User: An arginine on one of the target's helices faces both acidic and aromatic side chains of a 66-residue minibinder. The target is an RTX toxin-activating lysine-acyltransferase from Alphaproteobacteria.

Target sequence: MSLEREVTASSRCLPVREQTAVLGGVLWLCQHSDLHLNIPVGLLVNRVAASIELNQFRYFEDDNGVPVGFCNWAYLSDELLQEALAGEFLFKTDYWRSGENLFFPEMLAPFGHLRRIVRDIRENIVPRNQRGWSVRGQILAGDEDKPVRVHRFRNN

Starting binder: MKKKMTKEELLDLIRNSSYEELKEFFKKVSDEDDDDADIFFEIFLENNTTPEAALGFFSDFVEFVD

The two are predicted to dock like this:
Amino acid sequence: MSLEREVTASSRCLPVREQTAVLGGVLWLCQHSDLHLNIPVGLLVNRVAASIELNQFRYFEDDNGVPVGFCNWAYLSDELLQEALAGEFLFKTDYWRSGENLFFPEMLAPFGHLRRIVRDIRENIVPRNQRGWSVRGQILAGDEDKPVRVHRFRNN
Amino acid sequence: MKKKMTKEELLDLIRNSSYEELKEFFKKVSDEDDDDADIFFEIFLENNTTPEAALGFFSDFVEFVD
Repeated sequence: MSLEREVTASSRCLPVREQTAVLGGVLWLCQHSDLHLNIPVGLLVNRVAASIELNQFRYFEDDNGVPVGFCNWAYLSDELLQEALAGEFLFKTDYWRSGENLFFPEMLAPFGHLRRIVRDIRENIVPRNQRGWSVRGQILAGDEDKPVRVHRFRNN
Repeated sequence: MKKKMTKEELLDLIRNSSYEELKEFFKKVSDEDDDDADIFFEIFLENNTTPEAALGFFSDFVEFVD
């Protein structure tokens, strides 16, 4: 199984044709996730488009080219990290390279590939001993009103 | 060694467990440290509502005997 599309993090934005292909794959994944199926498309765009433009994402396909996963990250200033952890992440492209705090807004793995995707991220993206951040919601029945939950992890 | 169970036993567990009960089960079978287990479990809940997706996710952590 091929679970990778490597993109350099530094020099230039992804060509538009490639951006739209990845966006199409993200939409494909969303139809298989109850959480993502029911969110406004504008919110989805705000969570993924800048990362795709800036090449701060990993996109995973199986051996037949079917999308199986997507993960993105931002490098946030201290101020923007605090806003993201409070649930009010501002979705401008400039924000995604505003500092040094590693934040993961989106993880799509609706077919059970989560462990393999996280291993790839830990091996290739997160420096050793560096902290990463994400926020997660609760989607079990009757729990839609639970507050955003903050997760911190360290790549050992 | 991975815990052995049938696919229907897992699906029944998911169907009948509270959030906290299912989280504790996952922590036991994943043998991950608590931070990784918490993240994996939350992403599972966000992404996987079909039987096929749940079985795929748990296939890394349990051994299905059918």

What surrounds that arginine?

Expert: It is the target's R115, beside L114 and V118, with a loop running from A109 to H113 and more arginines nearby. The binder meets this site mainly through helices 3 and 4. All structures and binding outcomes here are computed, not measured. Each mutant is compared with the working design, the best binder so far.

User: Which way does D35->E shift affinity?

Expert: Neither way; predicted affinity is about unchanged. In helix 3, D35 only grazes the target's R152, and the longer glutamate merely brushes R152 and F153. The starting design stays.

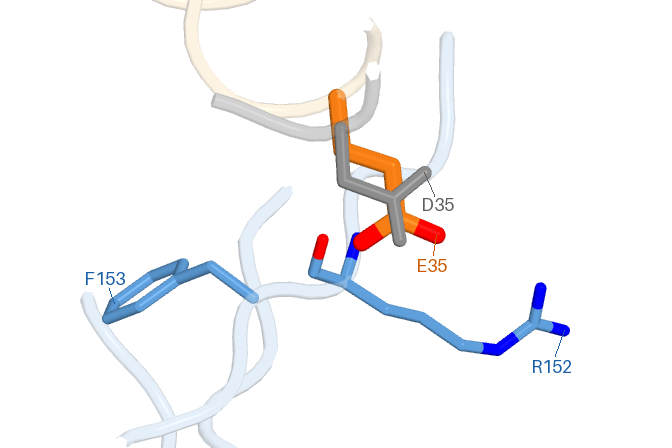
D35->E near target R152 and F153, with the old side chain gray, the new one orange and target residues blue. Throughout, dashed lines are the polar contacts of just the one model drawn; the text goes by what most predictions agree on, which may be fewer bonds.

User: True or false: G56->N outperforms the working design.

Expert: True, by a wide predicted margin. The glycine in helix 4 hardly reaches the target's F111 and G112. Asparagine rests against G112 and hydrogen-bonds to the F111 backbone and R116, so its small amide seems well matched to this loop. The binder's D31 and E32 also gain salt bridges to target R115 and R122, respectively. This becomes the working design.

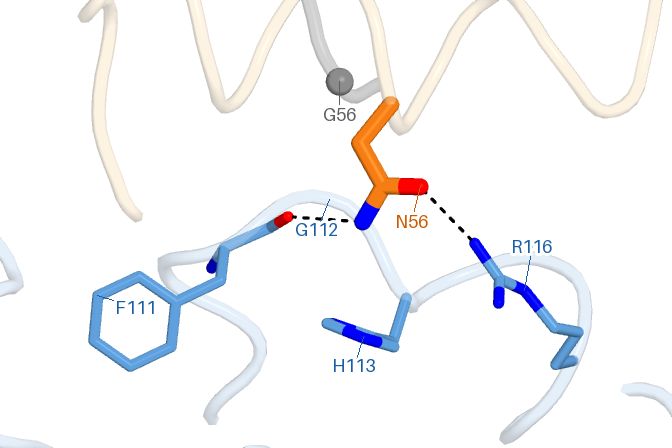
G56->N with target F111, G112, H113 and R116.

User: What does E46->K do to binding?

Expert: Decline, and a large one in the prediction. E46, in helix 3, lies against the target's L35, bonds to its backbone and forms a salt bridge with R136. Lysine keeps no steady contact, plausibly because R136 repels it. The mutant is dropped.

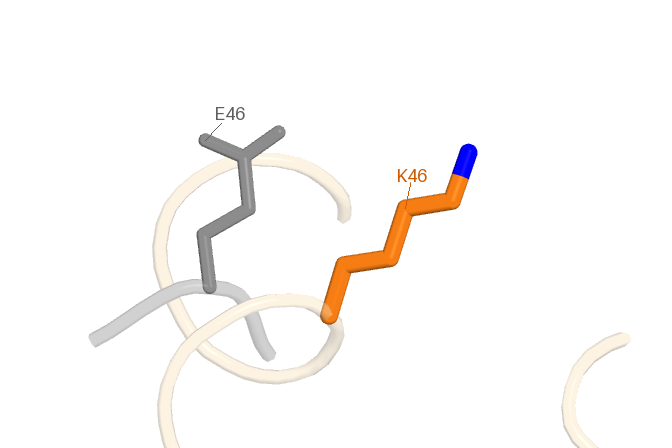
E46->K, with the old binder laid onto the new pose and no target residue near enough to draw.

User: Would A53->S with F57->M hold the target more firmly?

Expert: No, much less firmly, as modelled. Both sit in helix 4. Serine keeps alanine's contact with the target's F111, while methionine retains G112 but loses L114. That loss is a plausible cause, though the two mutations cannot be separated.

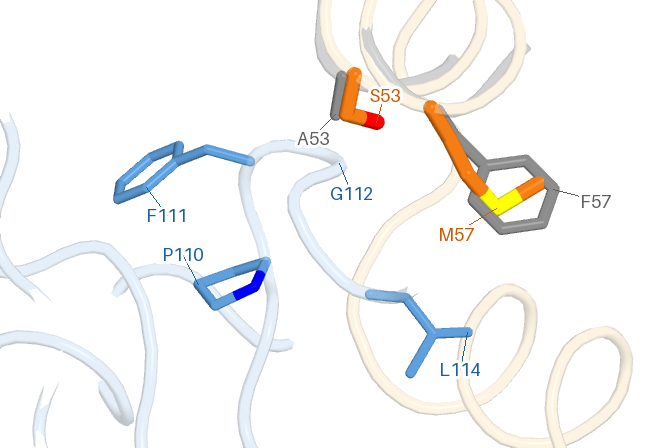
A53->S and F57->M with target P110, F111, G112 and L114.

User: Does E46->G favor binding or disfavor it?

Expert: It is predicted to disfavor it strongly. Glycine makes backbone hydrogen bonds with the target's D34 and L35, but has no side chain to cover L35 or pair with R136. Removing the acid appears costly even without adding a positive charge.

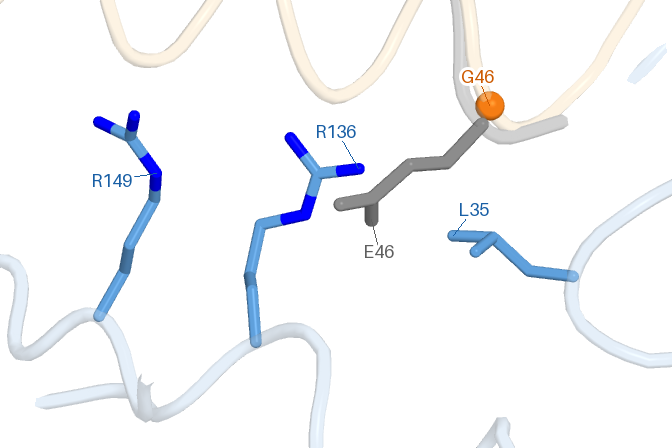
E46->G with target L35, R136 and R149.

User: Which way does affinity move with F57->M and F61->M?

Expert: Sharply downward, by prediction. M57 again misses the target's L114, while M61, also in helix 4, still leans on R115. The binder's E32 and F40 lose their contacts with R115, and N56 loses its bond to R116. Flexible chains may support this patch less well than rings.

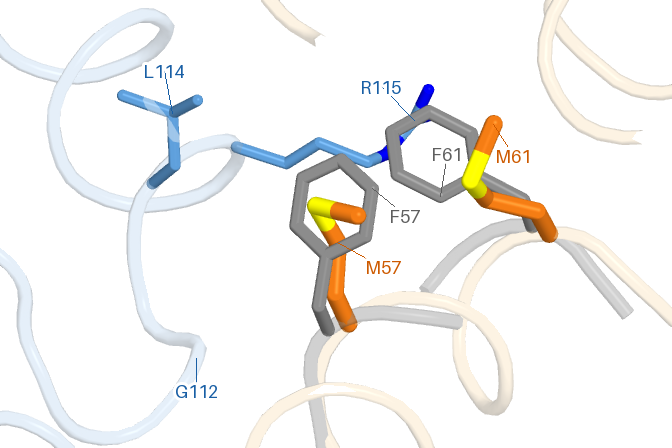
F57->M and F61->M with target G112, L114 and R115.

User: True or false: I39->A with N56->G beats the working design.

Expert: False; it is expected to fall far short. These mutations remove the helix 3 side chain lying on the target's H151 and the amide bonded to F111 and R116. No reliable pose emerges, so the new contacts are unknown. The earlier result at position 56 suggests that glycine explains at least part of the drop.

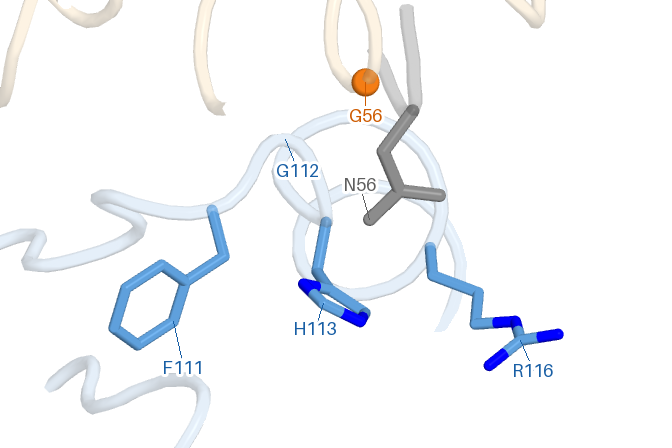
N56->G with target F111, G112, H113 and R116.

User: What is the verdict on E46->V with D60->T?

Expert: Decline, predicted to be steep. The mutant gives up the acids that pair with the target's R136 and, from helix 4, R116. Its placement is too uncertain to read contacts from, and neither mutation can be singled out.

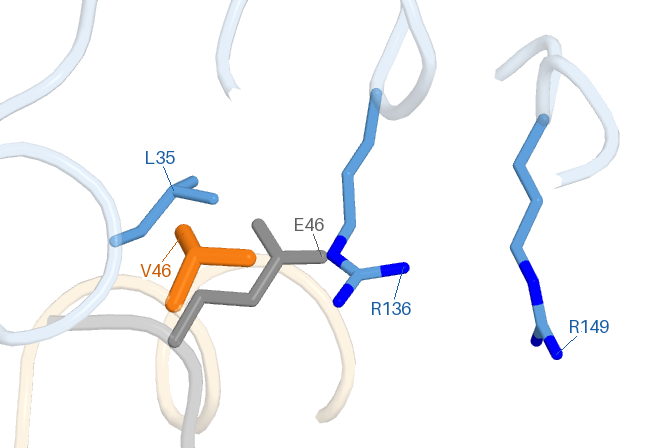
E46->V with target L35, R136 and R149.

User: Would F57->E give a firmer hold?

Expert: No, the modelled hold is far weaker. Glutamate still touches the target's G112 and L114, and adds hydrogen bonds to the backbone of H113, L114 and R115. Elsewhere, binder D31 and E32 lose salt bridges and F40 leaves target V118. The new bonds probably cannot repay the cost of burying a charge in place of a hydrophobic ring.

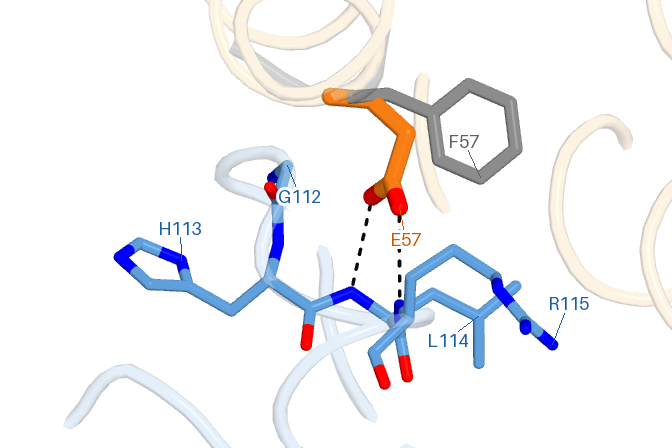
F57->E with target G112, H113, L114 and R115.

User: Do F40->T and F57->L favor binding?

Expert: They disfavor it heavily in the prediction. F40, in helix 3, covers the target's L114, R115 and V118, whereas threonine reaches only L114. L57 loses L114 and just skims G112 and R115. Shrinking both side chains likely leaves the hydrophobic patch underfilled.

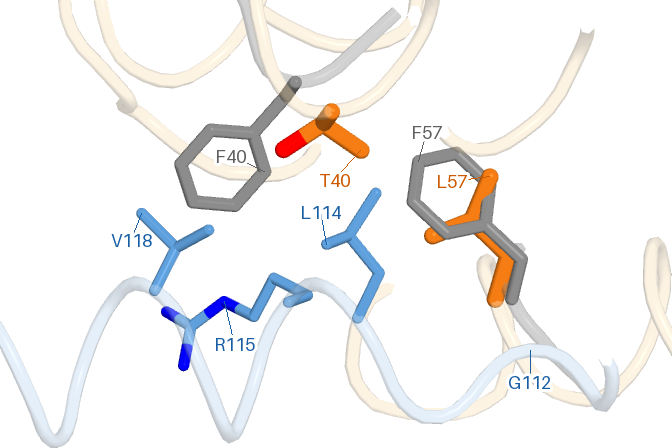
F40->T and F57->L with target G112, L114, R115 and V118.

User: In which direction does N56->W shift affinity?

Expert: Downward, with a large expected drop. Tryptophan spreads over the target's G112, H113 and R116 but lacks asparagine's hydrogen bonds to F111 and R116. Bulk seems a poor substitute for those bonds.

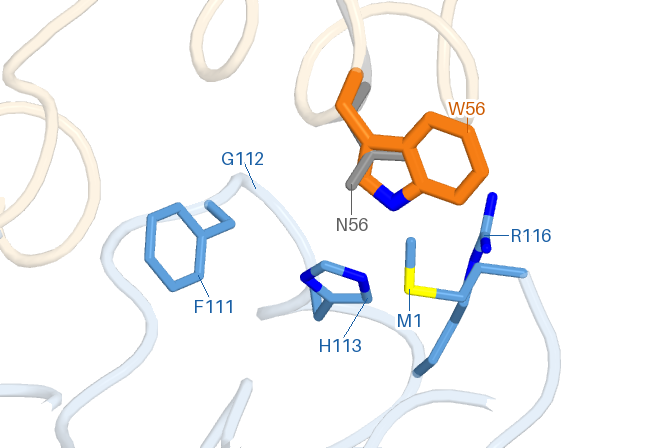
N56->W with target F111, G112, H113 and R116.

User: True or false: A53->Y outperforms the working design.

Expert: False; the two are predicted to roughly tie. Tyrosine extends alanine's contact with the target's F111 to P110 and G112, but binder N47 loses target A109 and binder F57 loses G112. Gains and losses may cancel, and alanine stays.

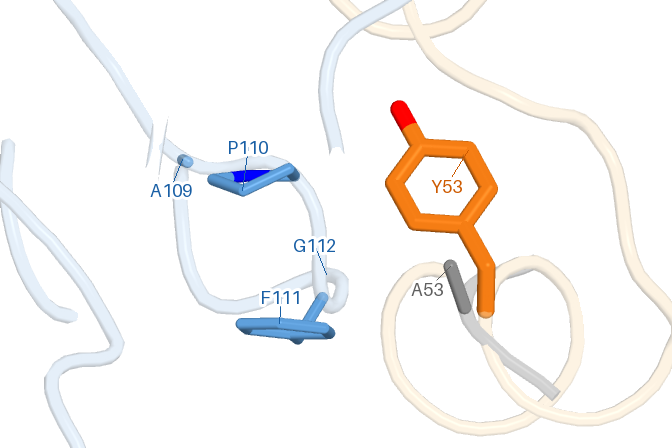
A53->Y with target A109, P110, F111 and G112.

User: How would you sum up E46->H?

Expert: Decline, a large one as computed. Histidine stays against the target's L35 and hydrogen-bonds to K146, but the R136 salt bridge and the backbone bond to L35 disappear. Every replacement at this position points to a need for negative charge.

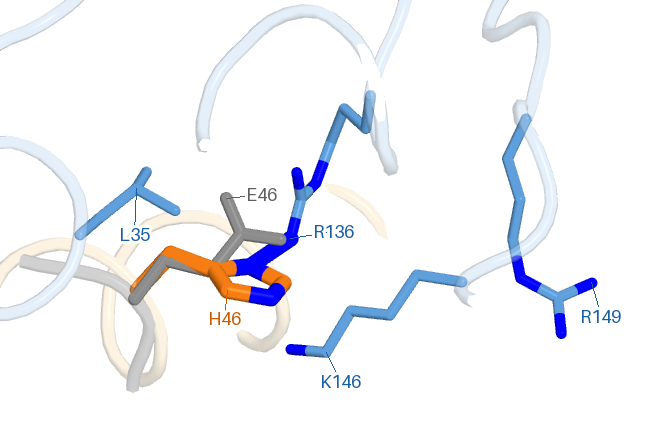
E46->H with target L35, R136, K146 and R149.

User: Would F40->I with N47->Q grip more firmly?

Expert: Yes, more firmly, according to the prediction. Isoleucine keeps the target's L114 and V118 while releasing R115. At the end of helix 3, N47 bonds to the backbone of target D34 and A109; the longer glutamine bonds to that of M107 and A109. Binder D31 and E32 also gain salt bridges to target R119. Neither mutation can take the credit alone, and both enter the working design.

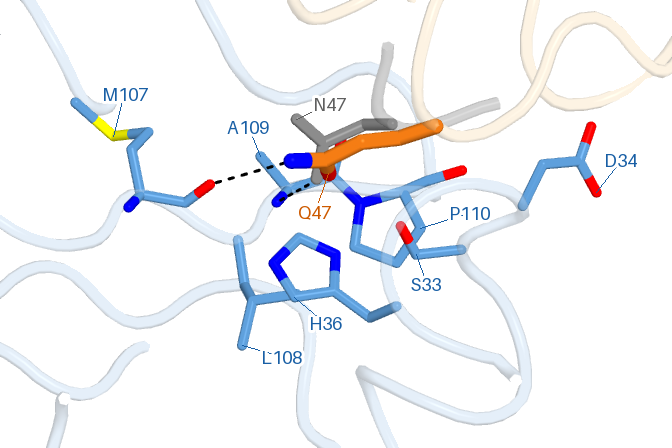
N47->Q with target S33, D34, H36 and M107 through P110.

User: Do E32->K and F61->R favor binding or disfavor it?

Expert: They are predicted to disfavor it. E32, in a binder loop, pairs with the target's R115, R119 and R122, while lysine finds no lasting partner. R61 still lies against R115 but brings a like charge close to it. Repulsion is a likely explanation, and the pair is discarded.

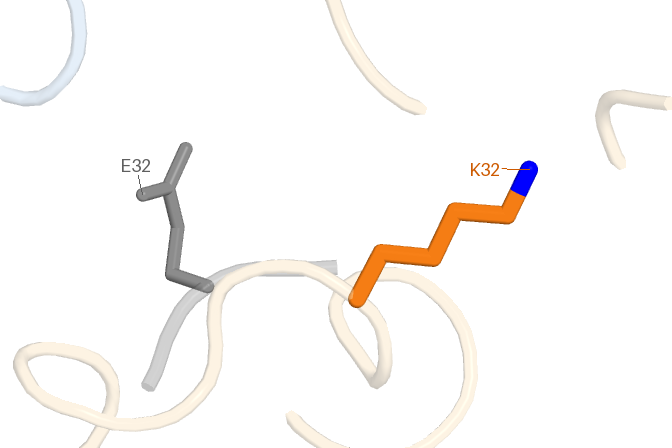
E32->K, with the old binder overlaid on the new pose and no target residue close enough to show.

User: Where does F44->M take affinity?

Expert: Downward; it is expected to drop. Either side chain, in helix 3, only grazes the target's L114, so direct contacts don't explain this. Binder E32 loses target R115 and binder I39 loses F153, perhaps through a shift in the binder's own packing.

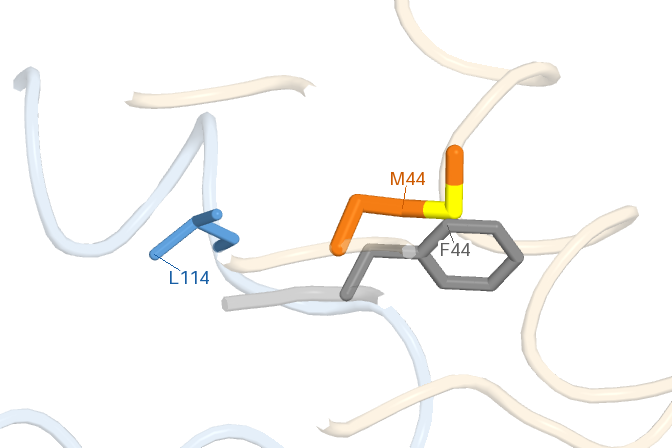
F44->M with target L114.

User: True or false: D60->G does better than the working design.

Expert: False, it underperforms in the prediction. Glycine keeps the backbone hydrogen bond with the target's R115 but loses the side-chain packing on R115 and R116 and the R116 salt bridge. Binder N56 also loses R116, suggesting that the aspartate helps position that arginine.

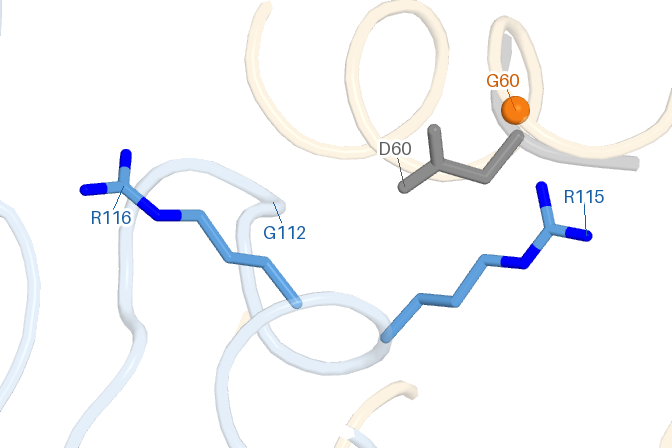
D60->G with target G112, R115 and R116.

User: What is the effect of D36->N with E42->D?

Expert: None, as far as the prediction shows. In helix 3, N36 gives up the salt bridge to the target's R122, while the shorter D42 keeps the one to R149. Binder E32 may make up for the loss, since it still reaches R122. The working design stands.

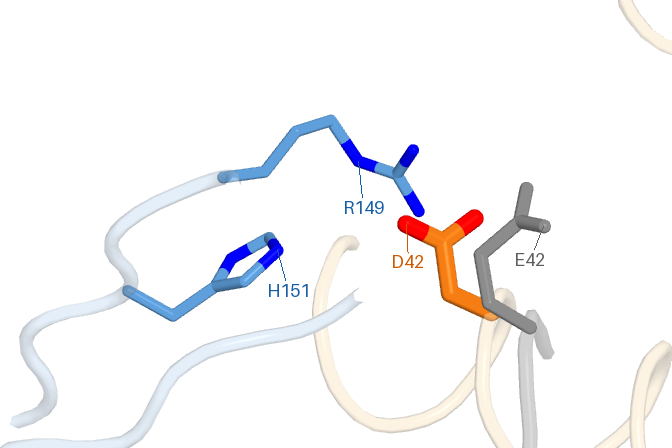
E42->D with target R149 and H151.

User: Which design is best overall, and what does this target want?

Expert: The best carries G56->N, F40->I and N47->Q. It is predicted to bind far better than the start, with a confidently modelled interface.

Final binder: MKKKMTKEELLDLIRNSSYEELKEFFKKVSDEDDDDADIIFEIFLEQNTTPEAALNFFSDFVEFVD

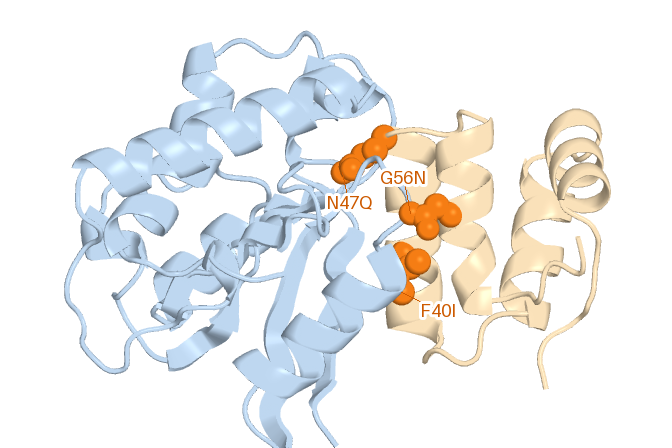
The final complex, with the target pale blue, the binder pale orange and side chains that differ from the start as orange spheres.

The predictions favor a hydrophobic center ringed by acids. Binder I40, I43 and F57 cover the target's L114, while I39 lies on H151 and F153, and F61 on R115. Every mutant replacing F57 fares much worse, and F44 is worth keeping despite its slight contact.

Along the target's loop, the predictions favor amides that bond to the backbone: N56 at F111, and Q47, tested only alongside I40, at M107 and A109. Among the binder's acids, E46 facing target R136 and D60 facing R116 have the clearest support, while D31 and E32 meet R115 and R119. Binder positions 35, 36, 42 and 53 tolerate some change.

The changes to avoid, by these predictions, are positive charges facing the arginines, loss of the acid at 46 or 60, a charge in place of F57, and either glycine or a bulky ring at 56.